Substitutions in a minibinder against a grass AB hydrolase-1 domain protein

The target is an AB hydrolase-1 domain-containing protein from the grass family, Poaceae, possibly a single domain of it.

Target sequence: FQVELVILVGHGSGGLSLIHAMHQFVDRIRQAIFVAATMLPFGLQTDEDKKDGLPTLPENEINLIFGTGADDPPTTAVLRPEFQRERLSQQSPEEESVLASMLMRPWPVTAISTASFEGDDERLNRIKRVFIKTERDHMLNPQQQDSMIKKWPPSEVLEIDTDHSPFFSAPEQLFNLIVKSL

Starting design: GDDDESLKKLLRPVLEPLKEFSAEFGGSIIVIAENDDGKALVAIVIFSADDDDPFVFFGPVDLDDEDWEEELQEAFKEALSSSNRSRFRRFFS

This is the structural model for those sequences.
Amino acid sequence: FQVELVILVGHGSGGLSLIHAMHQFVDRIRQAIFVAATMLPFGLQTDEDKKDGLPTLPENEINLIFGTGADDPPTTAVLRPEFQRERLSQQSPEEESVLASMLMRPWPVTAISTASFEGDDERLNRIKRVFIKTERDHMLNPQQQDSMIKKWPPSEVLEIDTDHSPFFSAPEQLFNLIVKSL
Amino acid sequence: GDDDESLKKLLRPVLEPLKEFSAEFGGSIIVIAENDDGKALVAIVIFSADDDDPFVFFGPVDLDDEDWEEELQEAFKEALSSSNRSRFRRFFS
């Protein structure tokens, strides 16, 4: 059994990891599936990229952590606990939403917001792309997802009527869509 | 287990760079490997900067089987089972 090609699935900021991999290993990737994920071929280079690809959260809902000092950009962002369900998992069962909040990880805000990739979108377009759009997403809203899809159309757009976290809110439906797209 | 280590070795050239990317940008990645015979190896790999061993493997799934879609769906459902759900959710939150 030998591995020739892989299929990658990314969620949220994990979309940037997929894009990075696509630039570096284009000939190893058969398909990239973006689940409510940042899908920008060159990362976040312009103000428009940041508007499309980054969550737009009010300052009162997040805490910024300045891990390298107050004069440096913040290293991480964390949703304040009282806003986590509303933004991430408002359509998930409460038990799942509580678990998601207990497991939530700090978000590497500066690394994400300054991600930039050089390359040729013609090479990237050799990889089949699928976007699974979360229709009730309060983190990366449907208009942001639509903008990324319109500017760099994937081969297929599938829809799931969930919050930002279909893994918790509709896990079976999510995996059925992933399988359908293969 | 020994089966997990064999799958990790097979996928390592793809998984090591992806682990670094996931550490930089957060989030987690699912990797599904396809062999040169057209058979899929489902490796549900969940990366986190905080996890020394982020791999959860399921499969293989034979694409020549009549029911391969249902087999793949079953593998994904097993990945979401209660025994693995906290690890899986932790990486996609």
């Amino acid at each position: 059994f030998q591995v020739e090609l892989v299929i990658l699935v990314g969620h949220g900021s994990g979309g940037l990891s997929l894009i990075h991999a696509m630039h570096q290993f284009v000939d190893r990737i058969r398909q990239a599936i973006f689940v409510a994920a940042t899908m920008l071929p060159f990362g976040l280079q312009t103000d428009e990229d940041k508007k499309d690809g980054l969550p737009t959260l009010p300052e009162n809902e997040i805490n910024l952590i300045f891990g390298t000092g107050a004069d440096d950009p913040p290293t991480t962002a964390v949703l304040r606990p009282e806003f986590q369900r509303e933004r991430l998992s408002q359509q998930s069962p409460e038990e799942e939403s509580v678990l998601a909040s207990m497991l939530m990880r700090p978000w590497p805000v500066t690394a994400i917001s300054t991600a930039s990739f050089e390359g040729d979108d013609e090479r990237l377009n050799r990889i089949k792309r699928v976007f699974i759009k979360t229709e009730r997403d309060h983190m990366l809203n449907p208009q942001q997802q639509d903008s990324m899809i319109k500017k760099w159309p994937p081969s297929e757009v599938l829809e799931i009527d969930t919050d930002h976290s279909p893994f918790f809110s509709a896990p079976e439906q999510l995996f059925n869509l992933i399988v359908k797209s293969l | 287990g020994d089966d997990d280590e064999s799958l990790k070795k097979l996928l390592r050239p793809v998984l090591e760079p992806l682990k670094e990317f996931s550490a930089e940008f957060g989030g987690s990645i699912i990797v599904i490997a396809e062999n040169d015979d057209g058979k899929a190896l489902v490796a549900i790999v969940i990366f986190s900067a905080d996890d020394d061993d982020p791999f959860v493997f399921f499969g293989p799934v034979d694409l020549d089987d009549e029911d391969w879609e249902e087999e793949l769906q079953e593998a994904f459902k097993e990945a979401l089972s209660s025994s693995n759900r906290s690890r899986f959710r932790r990486f996609f939150s």

The 93-residue binder lays its first strand along the target's Glu4 to Val9, pairing backbone with backbone. Its first helix rests against the target's Ser17 to Phe25, and its second against the target's Phe175 and Val179. Every structure and effect here is predicted, and none is measured. Each trial alters the binder and is compared with the template, the best design so far.

1. What do Phe21→Gln and Phe76→Ile do? The binder's Phe21 lies on the target's Ser17, His20, Ala21 and Phe25, and its Phe76 on target Phe175. The variant is predicted to bind far worse. Gln21 loses a backbone hydrogen bond to target Ser17 and shifts toward target Gln24, while Ile76 keeps its partner. A polar amide may suit this patch poorly, or isoleucine, which branches close to the backbone, may sit badly in the helix.

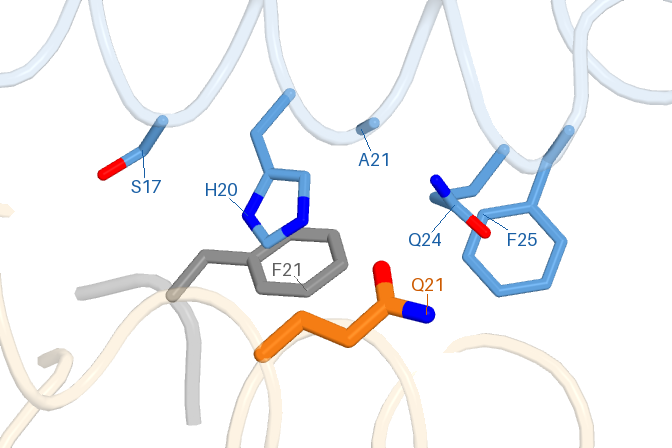
Phe21→Gln beside target Ser17, His20, Gln24 and Phe25, with the old side chain gray, the new one orange and the target's residues blue. The close-ups each come from a single predicted structure, whose polar contacts are dashed; the text counts only contacts that most of the models share.

2. How does Phe76→Ile fare alongside Ala33→Phe? In the binder's first strand, Ala33 touches target Val3, while Phe76 meets target Phe175. Predicted affinity falls. Phe33 reaches target Val6 as well, but binder Leu11 loses target Val3, so the ring may crowd its neighbours. Ile76, still on target Phe175, is common to both setbacks and therefore suspect, though never tested alone.

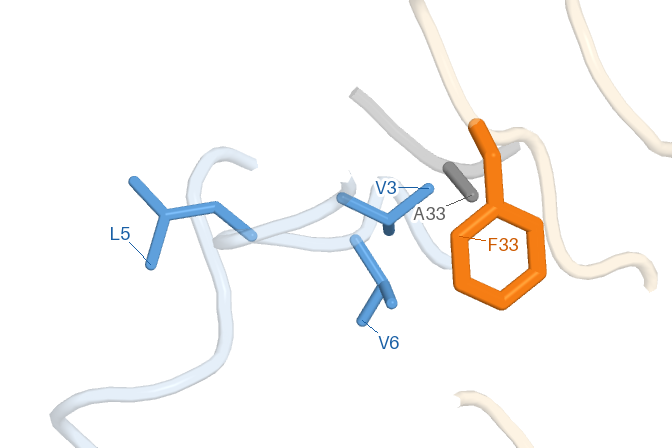
Ala33→Phe with target Val3, Leu5 and Val6.

3. What follows from the charges introduced by Ile30→Lys and Arg85→Asp? Binder Ile30 pairs with target Val9 and packs against it, and binder Arg85 forms a salt bridge with target Glu96. The modelled interaction gets much weaker, and no reliable pose emerges. Lysine probably puts a charge into a greasy seam, while aspartate would repel the former salt-bridge partner. Either could be responsible.

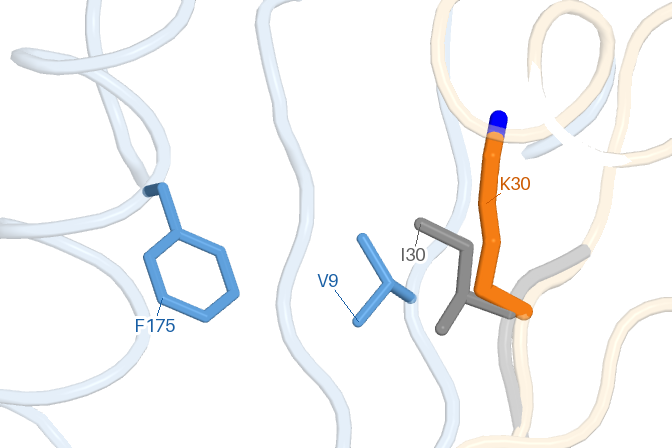
Ile30→Lys near target Val9 and Phe175.

4. What happens with Gln73→Asn and Phe76→Trp in the second helix? Binder Gln73 hydrogen-bonds to target Asn176, close to where Phe76 meets target Phe175. Predicted affinity is about the same, and the starting design remains the template. Asn73 trades that bond for contact with target Phe175, while Trp76 adds target Phe167 and a hydrogen bond to the backbone of target Pro171. Gains and losses may cancel.

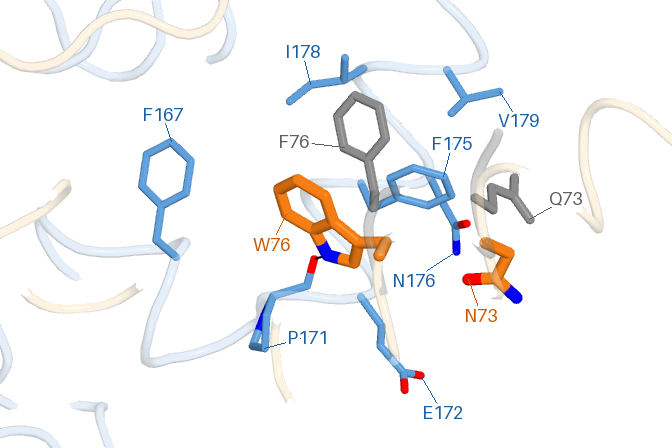
Phe76→Trp and Gln73→Asn among target Phe167, Pro171, Phe175 and Asn176.

5. Where do Phe21→Ala and Ser28→Asp lead? The ring of binder Phe21 spans the target's Ser17 to Phe25, whereas Ser28 only grazes target Val9, Gly10 and His11. This design is predicted to bind better and becomes the template. Ala21 retains target Ser17 and His20, Asp28 still makes little contact, and binder Val14 now reaches target Phe25 and Arg28. A smaller side chain may let the first helix settle, although the aspartate could also contribute.

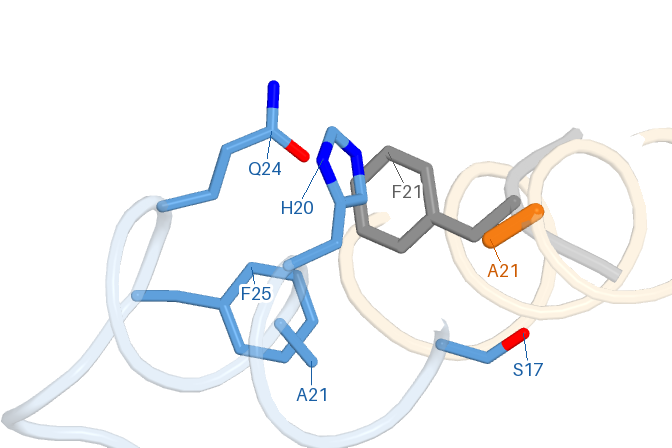
Phe21→Ala facing target Ser17, His20, Ala21 and Phe25.

6. Do Asp3→Glu and Phe91→Lys matter? Neither binder position has a lasting contact with the target. Predicted affinity rises, and both substitutions are carried forward. Glu3 remains unengaged, but Lys91 hydrogen-bonds to the backbone of target Met102 and Met104. Binder Asp28 also pairs with target His11, and Phe92 meets target Met102. Lysine is the likelier contributor, since its long, amine-tipped side chain suits exposed backbone carbonyls.

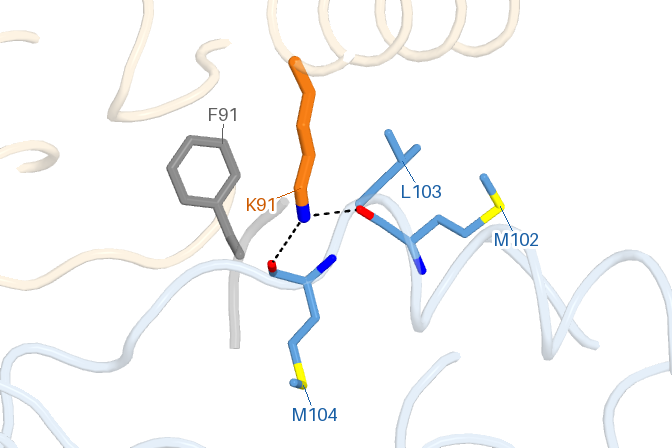
Phe91→Lys by target Met102, Leu103 and Met104, with the old binder laid onto the new pose.

7. What comes of Gln73→Tyr and Phe92→Tyr? Binder Gln73 now hydrogen-bonds to target Glu172 and Asn176, and Phe92 rests on target Met102. The score scarcely moves, so the template stays. Tyr73 gives up its hydrogen bonds and lies against target Glu172 and Phe175, while Tyr92 adds a bond to the backbone of target Met102. The exchange appears roughly even.

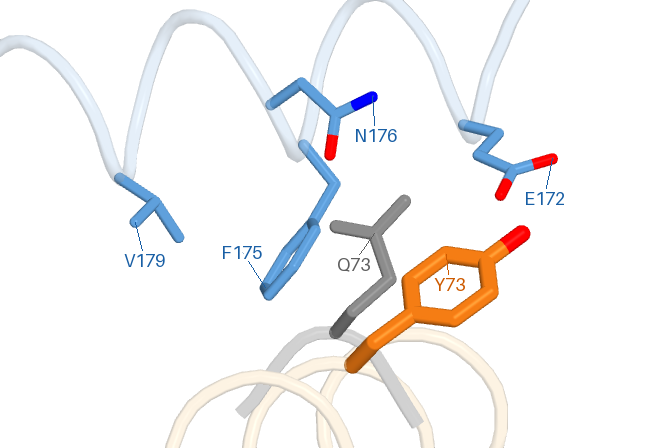
Gln73→Tyr alongside target Glu172, Phe175 and Asn176.

8. How does the interface respond to Val31→Tyr and Asn84→Val? Binder Val31 nestles against target Val6 and Leu8, and Asn84 touches target Leu103. The result is far inferior by the score, with no dependable placement of the binder. A bulky, polar-tipped ring plausibly cannot fit where valine sits between the paired strands, though valine at 84 might also disturb the second helix.

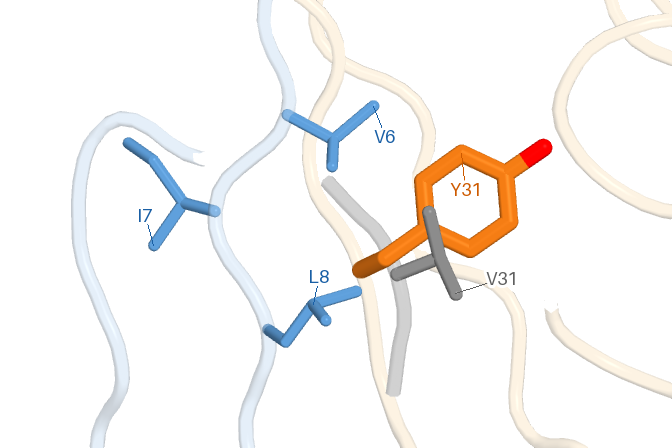
Val31→Tyr next to target Val6, Ile7 and Leu8.

9. What is the effect of Phe25→Tyr with Phe76→Leu? Binder Phe25 occupies a pocket of target Leu16, Ala111, Ala115 and Phe117, and Phe76 now touches target Phe175, Ile178 and Val179. The modelled interaction gets stronger, making this the new template. Tyr25 keeps the pocket and adds target Ile112, while Leu76 holds only target Phe175. The ring may fit more fully, or leucine may seat the helix more comfortably, but the contacts do not decide between these explanations.

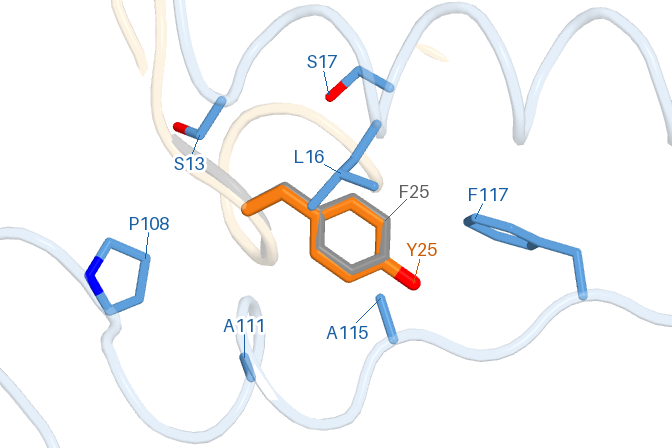
Phe25→Tyr among target Leu16, Ala111, Ala115 and Phe117.

10. What do the acids of Ala49→Asp and Gln73→Glu bring? Binder Ala49 touches target Arg105, and Gln73 lies across target Phe175, Asn176 and Val179. Predicted affinity holds about level, and neither is kept. Asp49 forms no steady contact, despite the nearby arginine. Glu73 keeps the same partners and hydrogen-bonds to target Asn176, probably because it so closely resembles glutamine in shape.

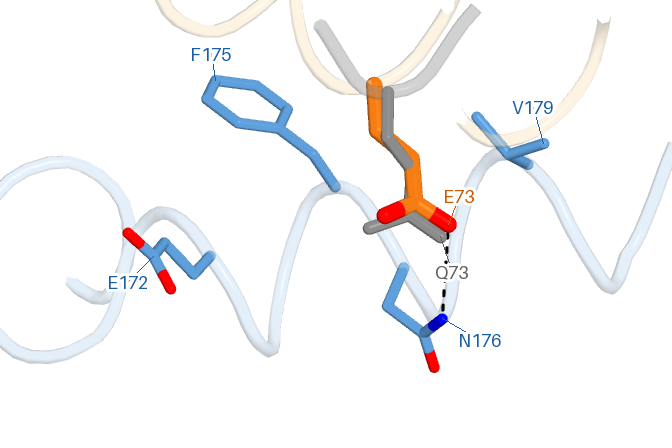
Gln73→Glu near target Glu172, Phe175, Asn176 and Val179.

11. What about Ala21→Leu together with Glu34→Thr? Binder Ala21 sits against target Ser17 and His20, while Glu34 pairs with target Leu5 and makes a salt bridge to target Arg30. The variant is predicted to bind worse. Thr34 preserves the backbone pairing but loses the salt bridge. Leu21 adds target Ala21, yet binder Val14 loses the target Phe25 contact it gained in trial 5. Both the missing charge and the restored bulk are plausible causes.

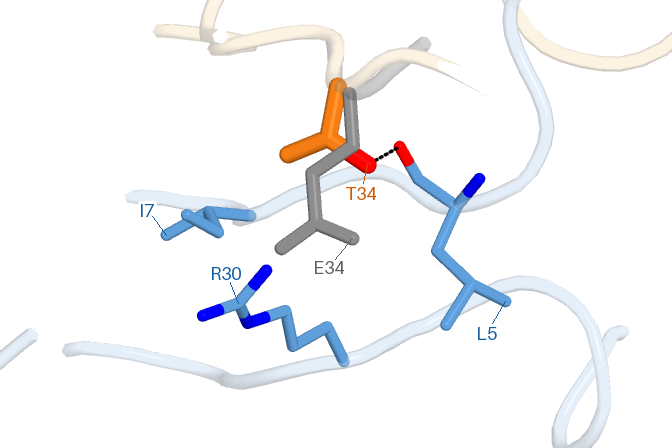
Glu34→Thr with target Leu5, Ile7 and Arg30.

12. How do Ser22→Gln and Leu41→Val compare with the template? Binder Ser22 has a backbone hydrogen bond to target Ser17, and Leu41 merely brushes target Ile7 and Leu182. The modelled interaction is essentially unchanged, and so the template stands. Gln22 keeps the bond, and Val41 has no steady target contact. Neither side chain seems to carry much of the interface.

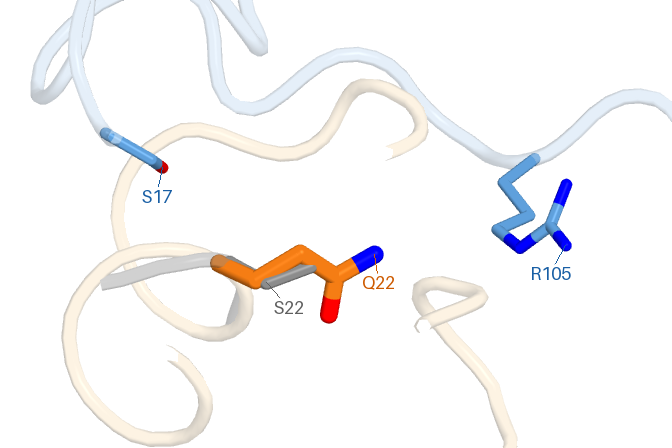
Ser22→Gln near target Ser17 and Arg105.

13. What results from Tyr25→Phe and Phe92→Leu? Binder Tyr25 fills the pocket between target Leu16 and Phe117, and Phe92 lies on target Met102. The two designs score about alike, and Tyr25 and Phe92 are retained. Phe25 reproduces the tyrosine's contacts, while Leu92 loses touch with the target. The hydroxyl therefore looks dispensable, which hints, without proving it, that Leu76 matters more in trial 9.

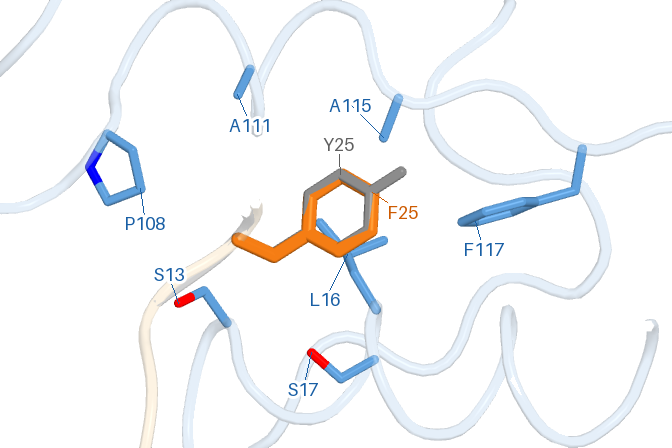
Tyr25→Phe amid target Leu16, Ala111, Ala115 and Phe117.

14. And what of Tyr25→Val with Leu72→Met? Binder Tyr25 reaches target Leu16, Ala111, Ile112, Ala115 and Phe117, while Leu72 touches target Val179. Predicted affinity falls sharply. Met72 keeps its partner, but Val25 no longer reaches target Ala111, Ala115 or Phe117, and binder Ala21 and Gly27 lose backbone hydrogen bonds to target Ser17 and Ser13. An underfilled pocket is the likeliest explanation, as either aromatic ring spans it.

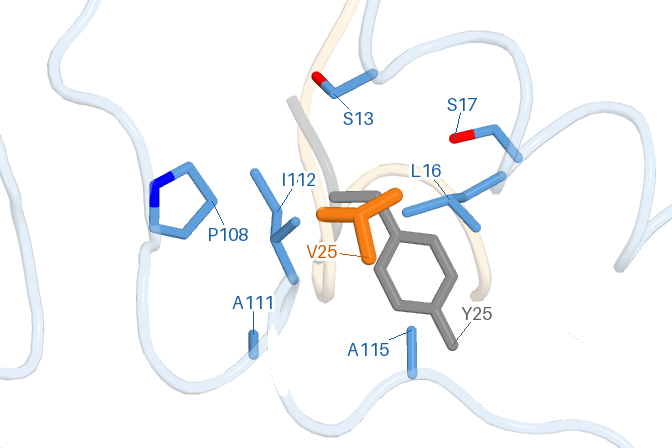
Tyr25→Val with target Leu16, Ala111, Ile112 and Ala115.

15. What do Gly26→Leu and Lys77→Met change? Binder Gly26 sits in a loop skimming target Ser13 and Pro108, and Lys77 forms a salt bridge with target Glu172 while touching target Phe175. This variant is inferior by the score. Leu26 packs against target Arg105, Trp107 and Pro108, but binder Ala21 and Gly27 again lose their backbone bonds. Met77 remains in contact without the salt bridge. The added packing apparently cannot repay a disturbed loop, a lost charge pair, or both.

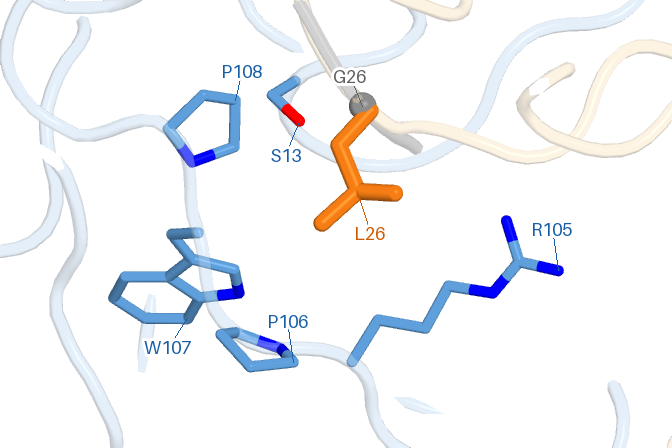
Gly26→Leu beside target Ser13, Arg105, Trp107 and Pro108.

16. How do Val42→Leu and Leu76→Tyr turn out? Binder Val42 touches target Phe1, and Leu76 touches target Phe175. The design is predicted to bind much worse. Both new residues keep those partners, but binder Leu72 and Gln73 lose target Val179, suggesting a shifted helix. Size alone at 76 is an unlikely cause, since tryptophan is tolerated in trial 4. The hydroxyl or Leu42 may be at fault, and the contacts leave this open.

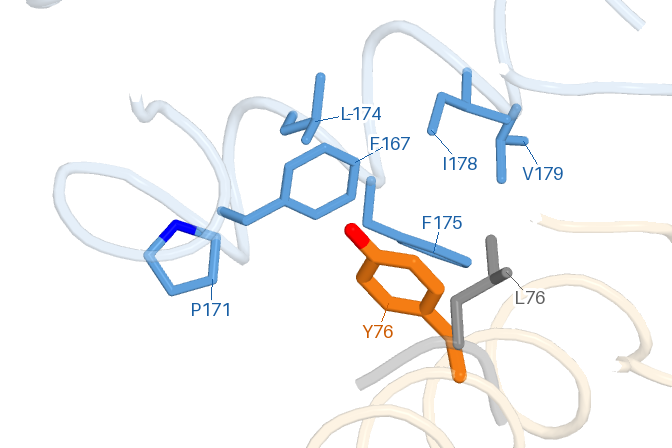
Leu76→Tyr among target Phe167, Phe175, Ile178 and Val179.

17. What happens with Glu34→Asp and Asp36→Arg? Binder Glu34 pairs with target Leu5 and bridges to target Arg30, while Asp36 pairs with target Gln2. The modelled interaction gets far weaker, and the binder has no trustworthy pose. The shorter aspartate may fall short of target Arg30, and the new arginine may unsettle the end of the strand pairing. Without a pose, both ideas remain conjecture.

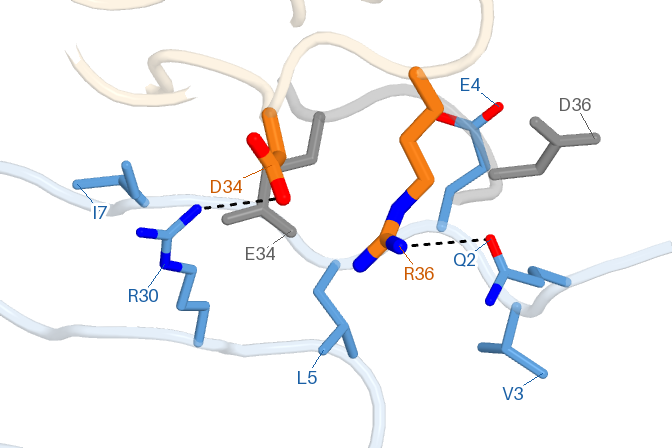
Glu34→Asp and Asp36→Arg near target Gln2, Glu4, Leu5 and Arg30.

The best design overall comes from trial 9 and carries Asp3→Glu, Phe21→Ala, Phe25→Tyr, Ser28→Asp, Phe76→Leu and Phe91→Lys. It is predicted to bind far better than the starting design, with a confidently modelled interface.

Final design: GDEDESLKKLLRPVLEPLKEASAEYGGDIIVIAENDDGKALVAIVIFSADDDDPFVFFGPVDLDDEDWEEELQEALKEALSSSNRSRFRRKFS

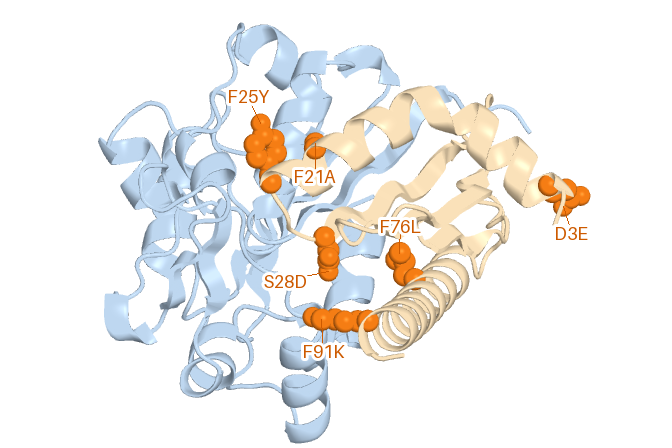
The whole final complex, with the target pale blue, the binder pale orange and the side chains that differ from the start as orange spheres.

Bearing in mind that substitutions come in pairs, the predictions favor a binder strand paired along the target's Gln2 to His11, with compact hydrophobic residues at binder positions 30 and 31 and glutamate at 34 reaching target Arg30. In the binder's first helix, they favor alanine at 21 and an aromatic ring at 25 to fill the pocket by target Phe117, followed by glycine at 26. In its second, they favor leucine at 76 against target Phe175, lysine at 77 by target Glu172, and lysine at 91 for the backbone of target Met102 and Met104. Binder positions 22, 41, 49, 73 and 92 appear tolerant.

The predictions argue against charge at binder position 30, large rings at 31 or 33, a small residue at 25, isoleucine or tyrosine at 76, and giving up salt bridges. Extra contacts offer no guarantee, particularly when backbone hydrogen bonds are lost to make room for them.